Designing a minibinder against barrier to autointegration factor

The target is barrier to autointegration factor from Strongyloides papillosus.

Target sequence: MSPTKKFQNFTERPMGDKKVKAIPGVGNVLSKKFRDGGIVKAFQLYGMYLFMGKDDNEFKEWLKSQFHVDAVNIDQITESISEYARRHK

Starting binder sequence: SDDDDDDDDAAAAAAGFSNSTPEEIKRDFADNLKMVLRYASELIRRARSSKKLSGEEARRAVAKTRRRVRDFKVANAKMKRDDLRMKRKRLAAQ

Folding the sequences together gives this model.
């Protein structure tokens, strides 16, 4: 079972200045929620993950409490961010 | 209102939007640090005012948050340097 193209693109390449929508699990609606909260670039979410010591559960709770992200999207975002972190130490 | 929703990568490429200037890159990472510092300050305030934490638990939580800020500053600076390096590379290839 191959990962999605979006997942491969996000995790295999440097994040750069990509927008949050480049993250698997982030679509138009969630991108707007993030933007309204001052989060436009994917590296900002990655930065919060790093700040939280790469603690998946803490990061998931933050997404839920701050942006009311649905559980399915939280899981996709966290999987993508954590795999990116693993590949780009 | 809906111009960013469907074609962020394509619109950014066409307008040069996704190709932030070096000054915009620096500003974005400075803003990223401000965001983290604001959140860390809130965590410290909550730990110090918590009625559920002992004094030792609160001190431990504050120390943990300060360590995370230090580590984040290093990581954030590295990401900025990597992003600027990639930007210089892209400009040189044009």
């Amino acid at each position: 079972m191959s990962p999605t193209k979006k997942f491969q693109n996000f995790t295999e390449r440097p994040m750069g200045d990509k927008k949050v929508k480049a993250i698997p699990g982030v679509g138009n609606v969630l991108s707007k929620k993030f933007r309204d909260g001052g989060i436009v670039k994917a590296f900002q979410l990655y930065g919060m993950y790093l700040f939280m010591g790469k603690d998946d559960n803490e990061f998931k709770e933050w997404l839920k409490s701050q942006f009311h992200v649905d559980a399915v999207n939280i899981d996709q975002i966290t999987e993508s961010i954590s795999e990116y972190a693993r590949r780009h130490k | 209102s809906d111009d960013d929703d469907d074609d962020d990568d394509a619109a950014a490429a066409a307008a040069g939007f996704s190709n932030s200037t070096p000054e915009e890159i620096k500003r974005d990472f400075a803003d990223n640090l401000k965001m983290v510092l604001r959140y860390a300050s809130e965590l410290i305030r909550r730990a110090r005012s918590s009625k559920k934490l002992s004094g030792e638990e609160a001190r431990r939580a504050v120390a943990k948050t300060r360590r995370r800020v230090r580590d984040f500053k290093v990581a954030n600076a590295k990401m900025k340097r990597d992003d600027l390096r990639m930007k210089r590379k892209r400009l040189a290839a044009q």

Every structure and binding effect described here is predicted by computation rather than measured.

The first round changes the binder's third helix with D83->L. The variant is predicted to bind about as strongly as the starting design. The aspartate only grazes target G16, whereas leucine rests against target G16 and D17. The binder shifts, gaining contacts elsewhere but losing the one between its N32 and target F43. The added nonpolar surface brings no evident net benefit, and the starting design remains the current lead.

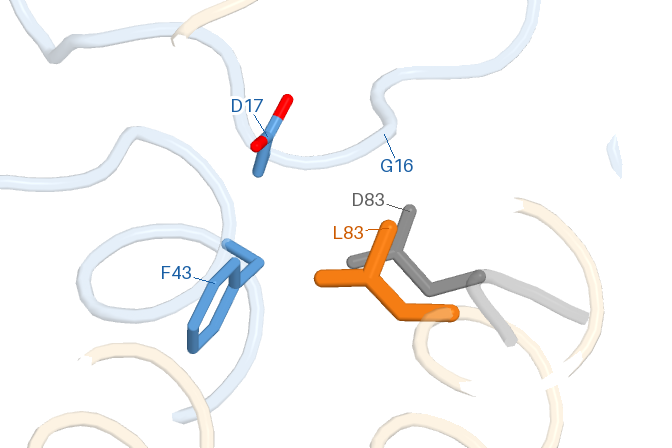
Binder change D83->L near target G16, D17 and F43, with the old side chain in gray, the new one in orange and target residues in blue. These views use one predicted model apiece and draw its polar contacts as dashes; the text goes by what most predictions agree on, which may be fewer bonds.

The next round tries R68->Y, also in helix 3. Its predicted affinity falls far below that of the current lead. Arginine lies against target F51 and M52, hydrogen bonds to the M52 backbone and forms a salt bridge with target E58. Tyrosine keeps the packing and reaches target G53, but makes neither polar interaction, and in the shifted pose binder F72 leaves target F51. Packing alone appears insufficient here, so R68 stays.

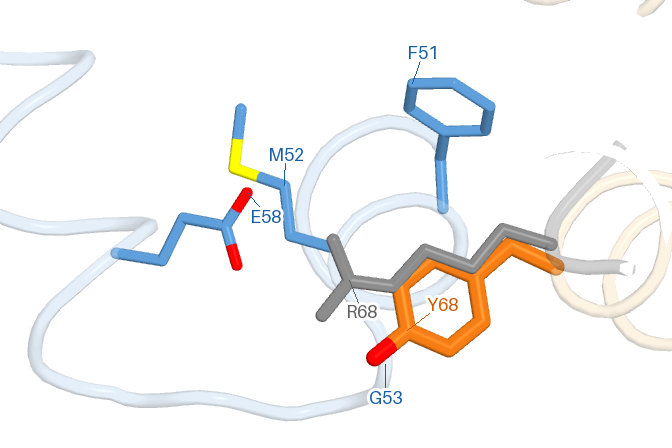
R68->Y beside target F51, M52, G53 and E58.

Round three combines F29->H in helix 2 with D83->N. The variant's affinity is estimated to be higher than that of the current lead. Histidine sits against target F43, as phenylalanine did, while asparagine settles onto target G16 and hydrogen bonds to its backbone. The pose moves, bringing binder S18, Y39 and M86 against target D17, M52 and G16, respectively. Removing a negative charge near target D17 may help, but leucine also removed it without benefit, and neither change is tested alone. Both are carried forward in the new lead.

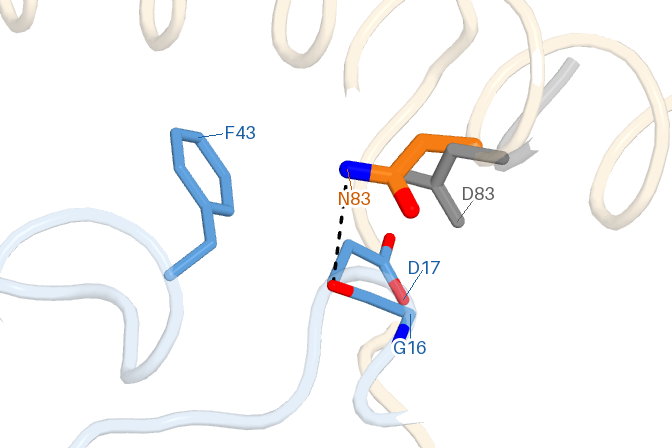
D83->N with target G16, D17 and F43.

Round four makes I25->G in helix 2. The expected consequence is weakened binding. Isoleucine only brushes target D17, and glycine has no lasting contact. So small a loss may not explain the result; glycine is also a poor helix former and may loosen the binder's own structure. The lead keeps I25.

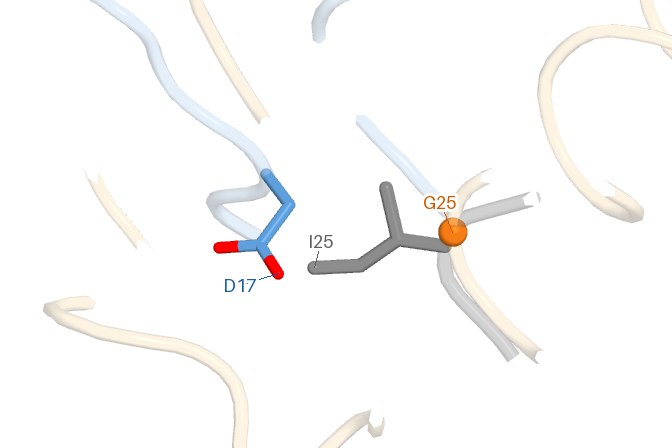
I25->G near target D17.

Round five tests R27->Q in the same helix. For binding to the target, the change is predicted to be inconsequential. Neither side chain holds a contact with the target, which suggests that the interface does not need this charge. The lead is unchanged.

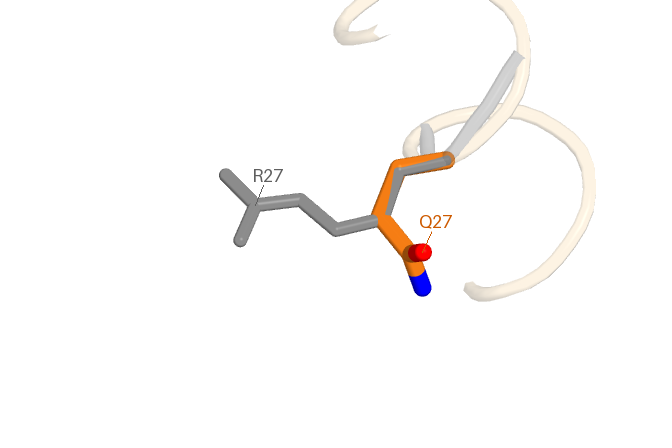
R27->Q, with no target residue near enough to draw.

Round six introduces K89->A in helix 3. In this mutant, modelled binding is preserved. Neither lysine nor alanine engages the target, so shortening the side chain takes nothing from the interface. The change is not adopted.

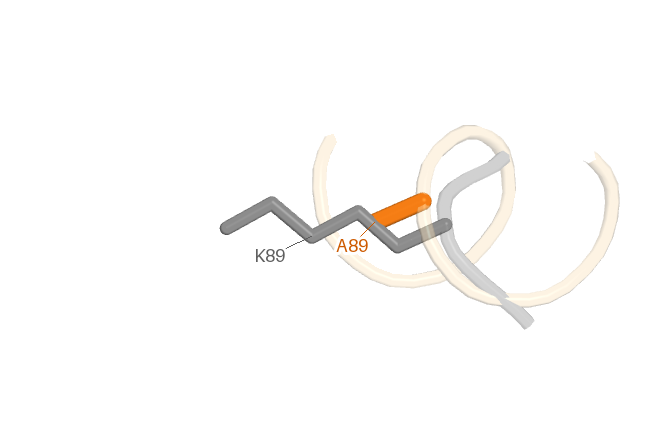
K89->A, with no target residue in close range.

Round seven pairs M35->Q with V36->Y in helix 2. The variant is predicted to bind far less strongly than the current lead. Methionine lies against target I39, Q44 and M48, whereas glutamine hydrogen bonds to target Q44 and the G37 backbone. Valine contacts target F51; the much larger tyrosine covers target G47, M48 and F51 and hydrogen bonds to the backbone of Q44 and M48. Meanwhile, binder A40 and L43 both lose target F51. The new hydrogen bonds apparently cannot make up for disturbed nonpolar packing, although the share due to each change is unknown. Both are discarded.

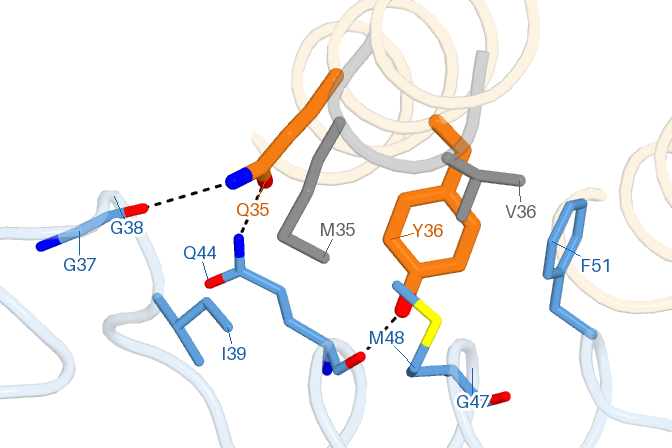
M35->Q and V36->Y among target G37, I39, Q44, G47, M48 and F51.

Round eight makes D4->A in the N-terminal loop and F72->W in helix 3. Predicted affinity stays at about the level of the current lead. Alanine gives up a faint contact with target V26 and G27. Tryptophan preserves the phenylalanine's packing against target G47 and F51 and adds a hydrogen bond to the G47 backbone. Elsewhere, gains such as binder D28 meeting target K41 more closely may offset losses such as binder L43 leaving target F51. A larger ring seems tolerated, but neither change is kept.

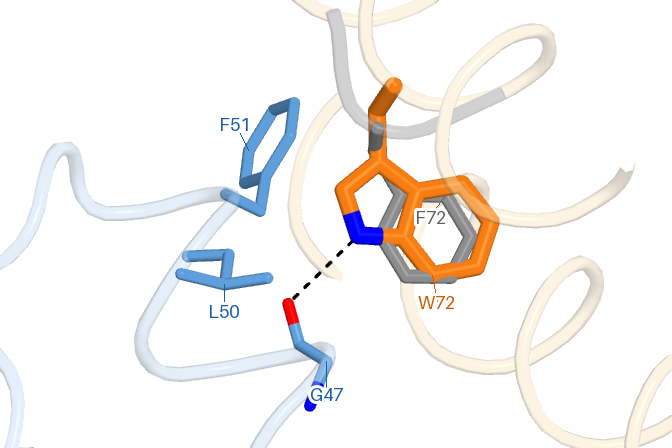
F72->W against target G47, L50 and F51.

Round nine combines D3->Q in the N-terminal loop with M79->A in helix 3. The variant's affinity is estimated to be far lower than that of the current lead. Binder D3 only skims target G27, N28 and V29, while binder M79 rests on the ring of target Y46. Neither replacement maintains a contact. Losing the methionine's nonpolar packing is the likelier cause, though the pair cannot establish this. The lead stands.

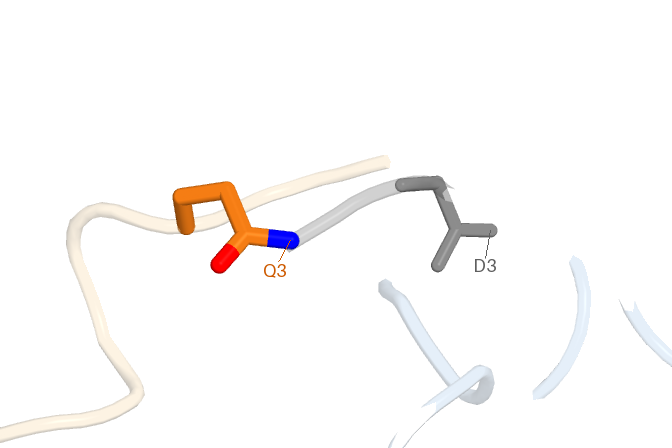
D3->Q, with the old binder laid onto the new pose and no target residue near enough to draw.

Round ten tries A40->L in helix 2. The computed consequence is greatly weakened binding. Alanine fits against target F51, but leucine finds no stable contact with the target. Binder Y39 gains a hydrogen bond to target E58, while binder S18 loses target D17. The space beside F51 may suit only a small side chain, so that a larger hydrophobic group buys no extra packing. A40 is retained.

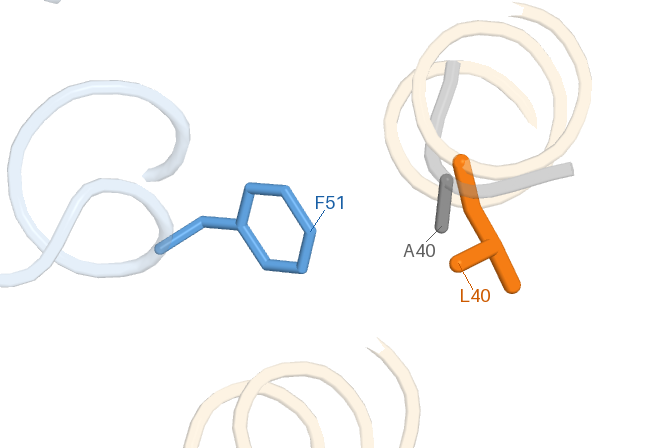
A40->L beside target F51.

Round eleven makes D8->W in helix 1 and M86->I in helix 3. For binding, the pair is predicted to make little difference. Position 8 trades glancing contacts with target K21 and N28 for packing against target K5 and K6. Isoleucine, shorter than methionine, scarcely reaches target P14 and G16, where M86 was seated. The gain and loss may cancel, or both may be minor. Neither change is carried forward.

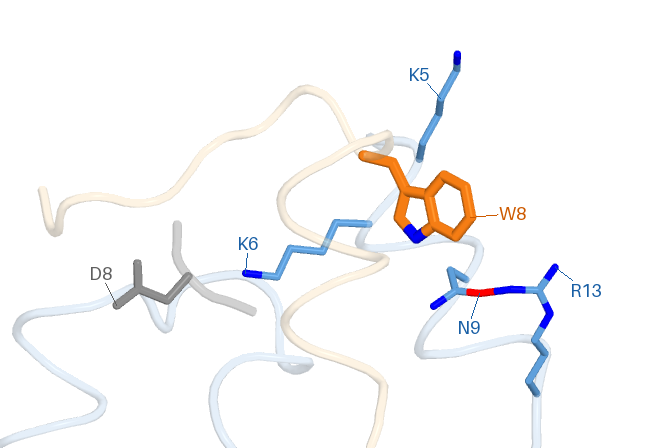
D8->W near target K5, K6, N9 and R13, with the old binder laid onto the new pose.

Round twelve removes a hydroxyl group from helix 2 with Y39->F. The mutant's predicted binding is preserved. Both rings lie against target M48, F51, M52 and W62, suggesting that the ring does the work on this nonpolar patch and the hydroxyl is dispensable. The lead keeps tyrosine.

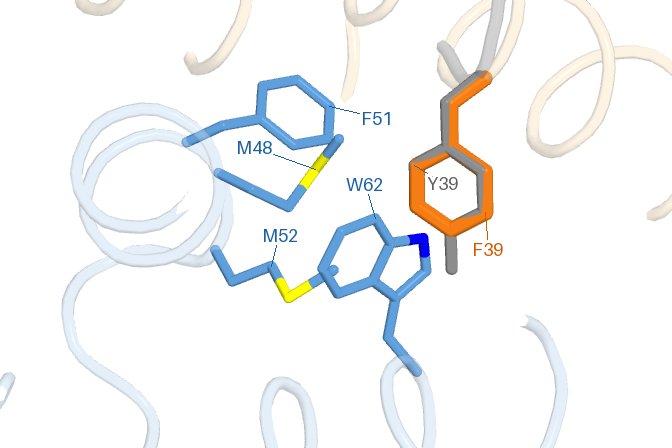
Y39->F among target M48, F51, M52 and W62.

Round thirteen tests D7->G in helix 1. The variant is expected to bind about as strongly as the current lead. Neither residue has a persistent target contact, and any flexibility that glycine adds here seems to matter little. The lead is unchanged.

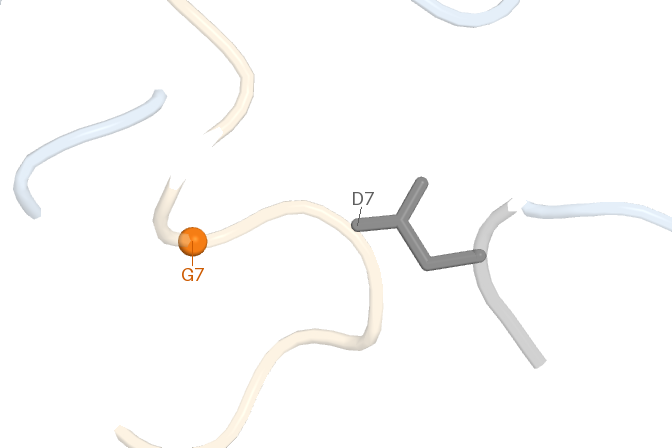
D7->G, with the old binder laid onto the new pose and no target residue close by.

Round fourteen lengthens an acidic side chain in helix 2 with D28->E. The affinity of the current lead is predicted to be retained. Aspartate forms a salt bridge with target K41 and touches target F43. Glutamate keeps the bridge and lies along K41 instead of F43, while binder S18 gains a hydrogen bond to that lysine. Either acid appears able to pair with the positive charge, and D28 stays.

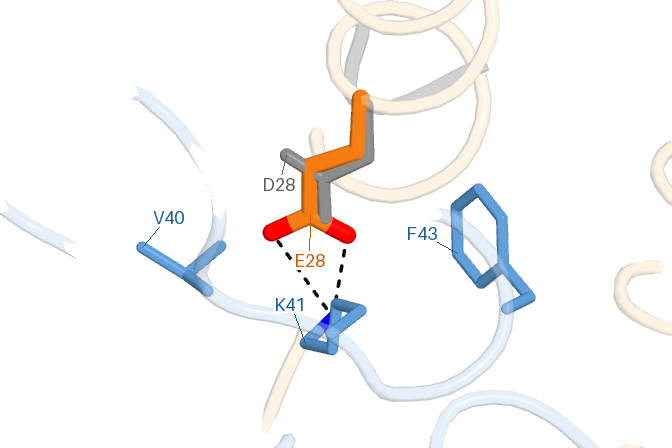
D28->E with target V40, K41 and F43.

Round fifteen makes G16->L in a binder loop. For modelled binding, the change is inconsequential. Leucine, like glycine, only grazes target K18. A salt bridge appears between binder R90 and target D17 without evident benefit, and the change is set aside.

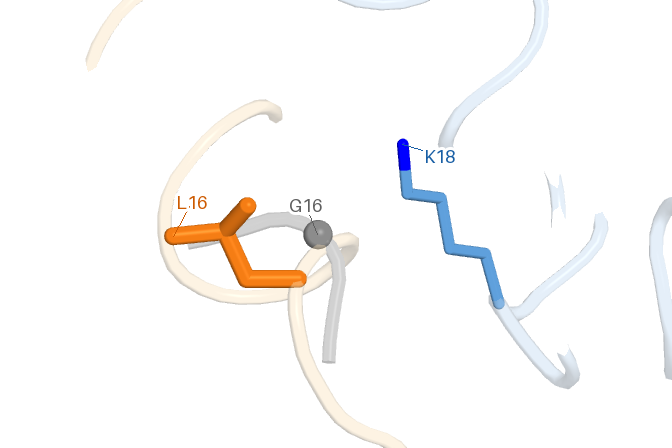
Binder G16->L near target K18.

Round sixteen combines D9->E in helix 1 with S20->K in the following loop. In this mutant, predicted binding is greatly diminished. Position 9 merely exchanges a light touch on target K21 for one on K19. Binder S20 hydrogen bonds to target K41, whereas lysine lies against target D17 and K41, putting positive charges side by side. The pose shifts, and binder D28 loses its salt bridge to K41 and approaches the negative target D17. Repulsion arising at position 20 is a plausible explanation, although that change is not isolated. Both are dropped.

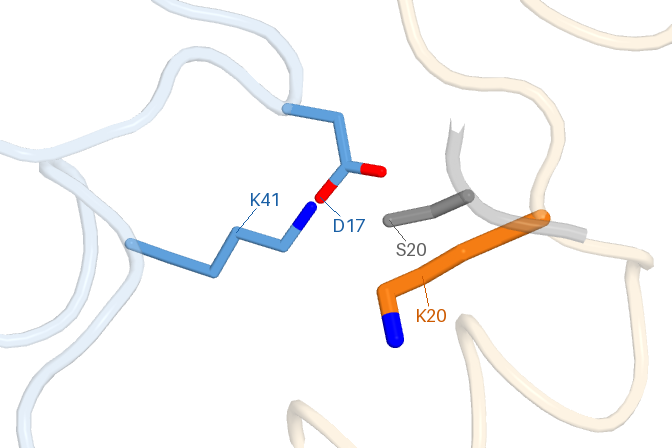
S20->K beside target D17 and K41.

Round seventeen tries N32->L in helix 2. The variant is predicted to bind more strongly than the current lead. Asparagine contacts target F43 and Q44; leucine keeps these and extends to target G47 and M48. A nonpolar side chain of similar size probably suits this largely hydrophobic helix face better than an amide that must shed water. As the pose adjusts, binder D28 rests against target K41 and gains a backbone hydrogen bond with target Q44, and binder M79 reaches target L50, although binder R68 loses a hydrogen bond to the target F51 backbone. The variant becomes the current lead.

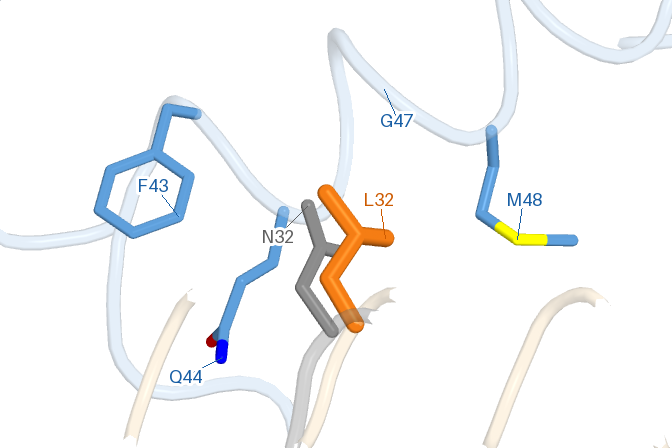
N32->L against target F43, Q44, G47 and M48.

Round eighteen pairs A14->E in helix 1 with M35->R. Computed affinity remains close to that of the current lead. Position 14 has no lasting target contact in either form. Arginine keeps the methionine's packing against target I39 and M48, presumably through its long hydrocarbon stem, and hydrogen bonds to the target G37 backbone; the earlier glutamine lacked that packing. In the shifted pose, binder D3 engages target G27 and V29 while binder M79 loses target L50. Neither change is adopted.

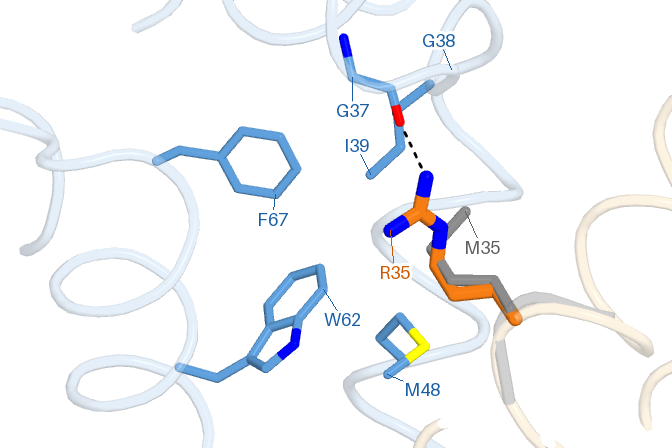
M35->R among target G37, G38, I39, M48, W62 and F67.

Round nineteen makes R68->L and F72->D in helix 3. The variant's affinity is estimated to be far lower than that of the current lead. It cannot be placed reliably on the target, so its contacts are unknown. Leucine cannot reproduce the arginine's bonds to target E58 and the M52 backbone, and aspartate puts a charge where a ring covered target G47 and F51. Either could be damaging, and both are rejected.

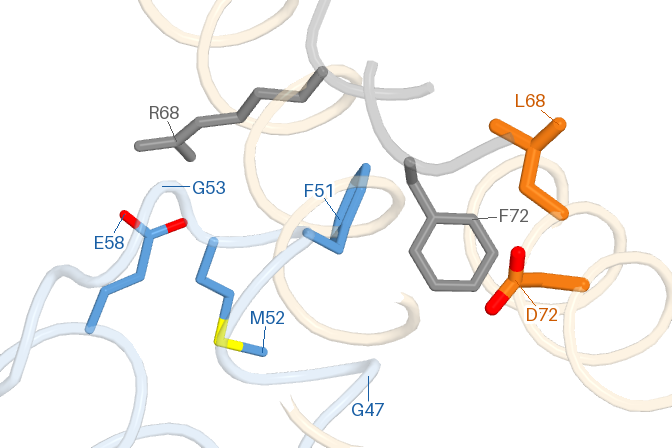
R68->L and F72->D laid onto the earlier design's pose, with target G47, F51, M52, G53 and E58.

The best design overall is the lead from round seventeen, carrying F29->H, N32->L and D83->N. It is predicted to bind far better than the starting design, and its interface is modelled with confidence.

Final binder sequence: SDDDDDDDDAAAAAAGFSNSTPEEIKRDHADLLKMVLRYASELIRRARSSKKLSGEEARRAVAKTRRRVRDFKVANAKMKRDNLRMKRKRLAAQ

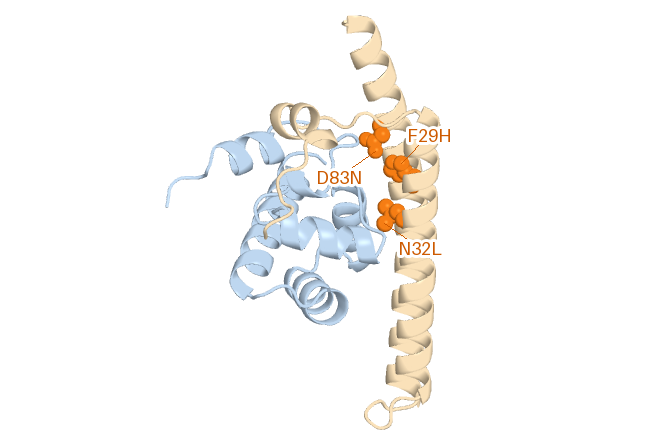
The whole final complex, with the target in pale blue, the binder in pale orange and the side chains changed by F29->H, N32->L and D83->N as orange spheres.

The predictions favor a binder whose second and third helices cover the target's nonpolar face from F43 to M52. On binder helix 2, that means leucine at 32, an aromatic ring at 39, and V36, a small A40 and L43 gathered around target F51. Position 35 appears to want a long side chain that reaches target I39 and M48. On helix 3, the favored residues are an aromatic at 72 over target G47 and F51, probably methionine at 79 against target Y46, and arginine at 68, which combines packing with bonds to target E58 and the M52 backbone.

Around this core, the predictions favor binder H29 and N83 together, against target F43 and G16, and an acid at 28 with serine at 20 facing target K41. They argue against glycine at 25, leucine at 40 and tyrosine at 68. Less certainly, because the evidence comes from paired changes, they also warn against positive charge at 20, a bulky 36 alongside glutamine at 35, a shortened 79 and an acid at 72. Changes at outlying binder positions such as 7, 16, 27 and 89 offer little predicted gain.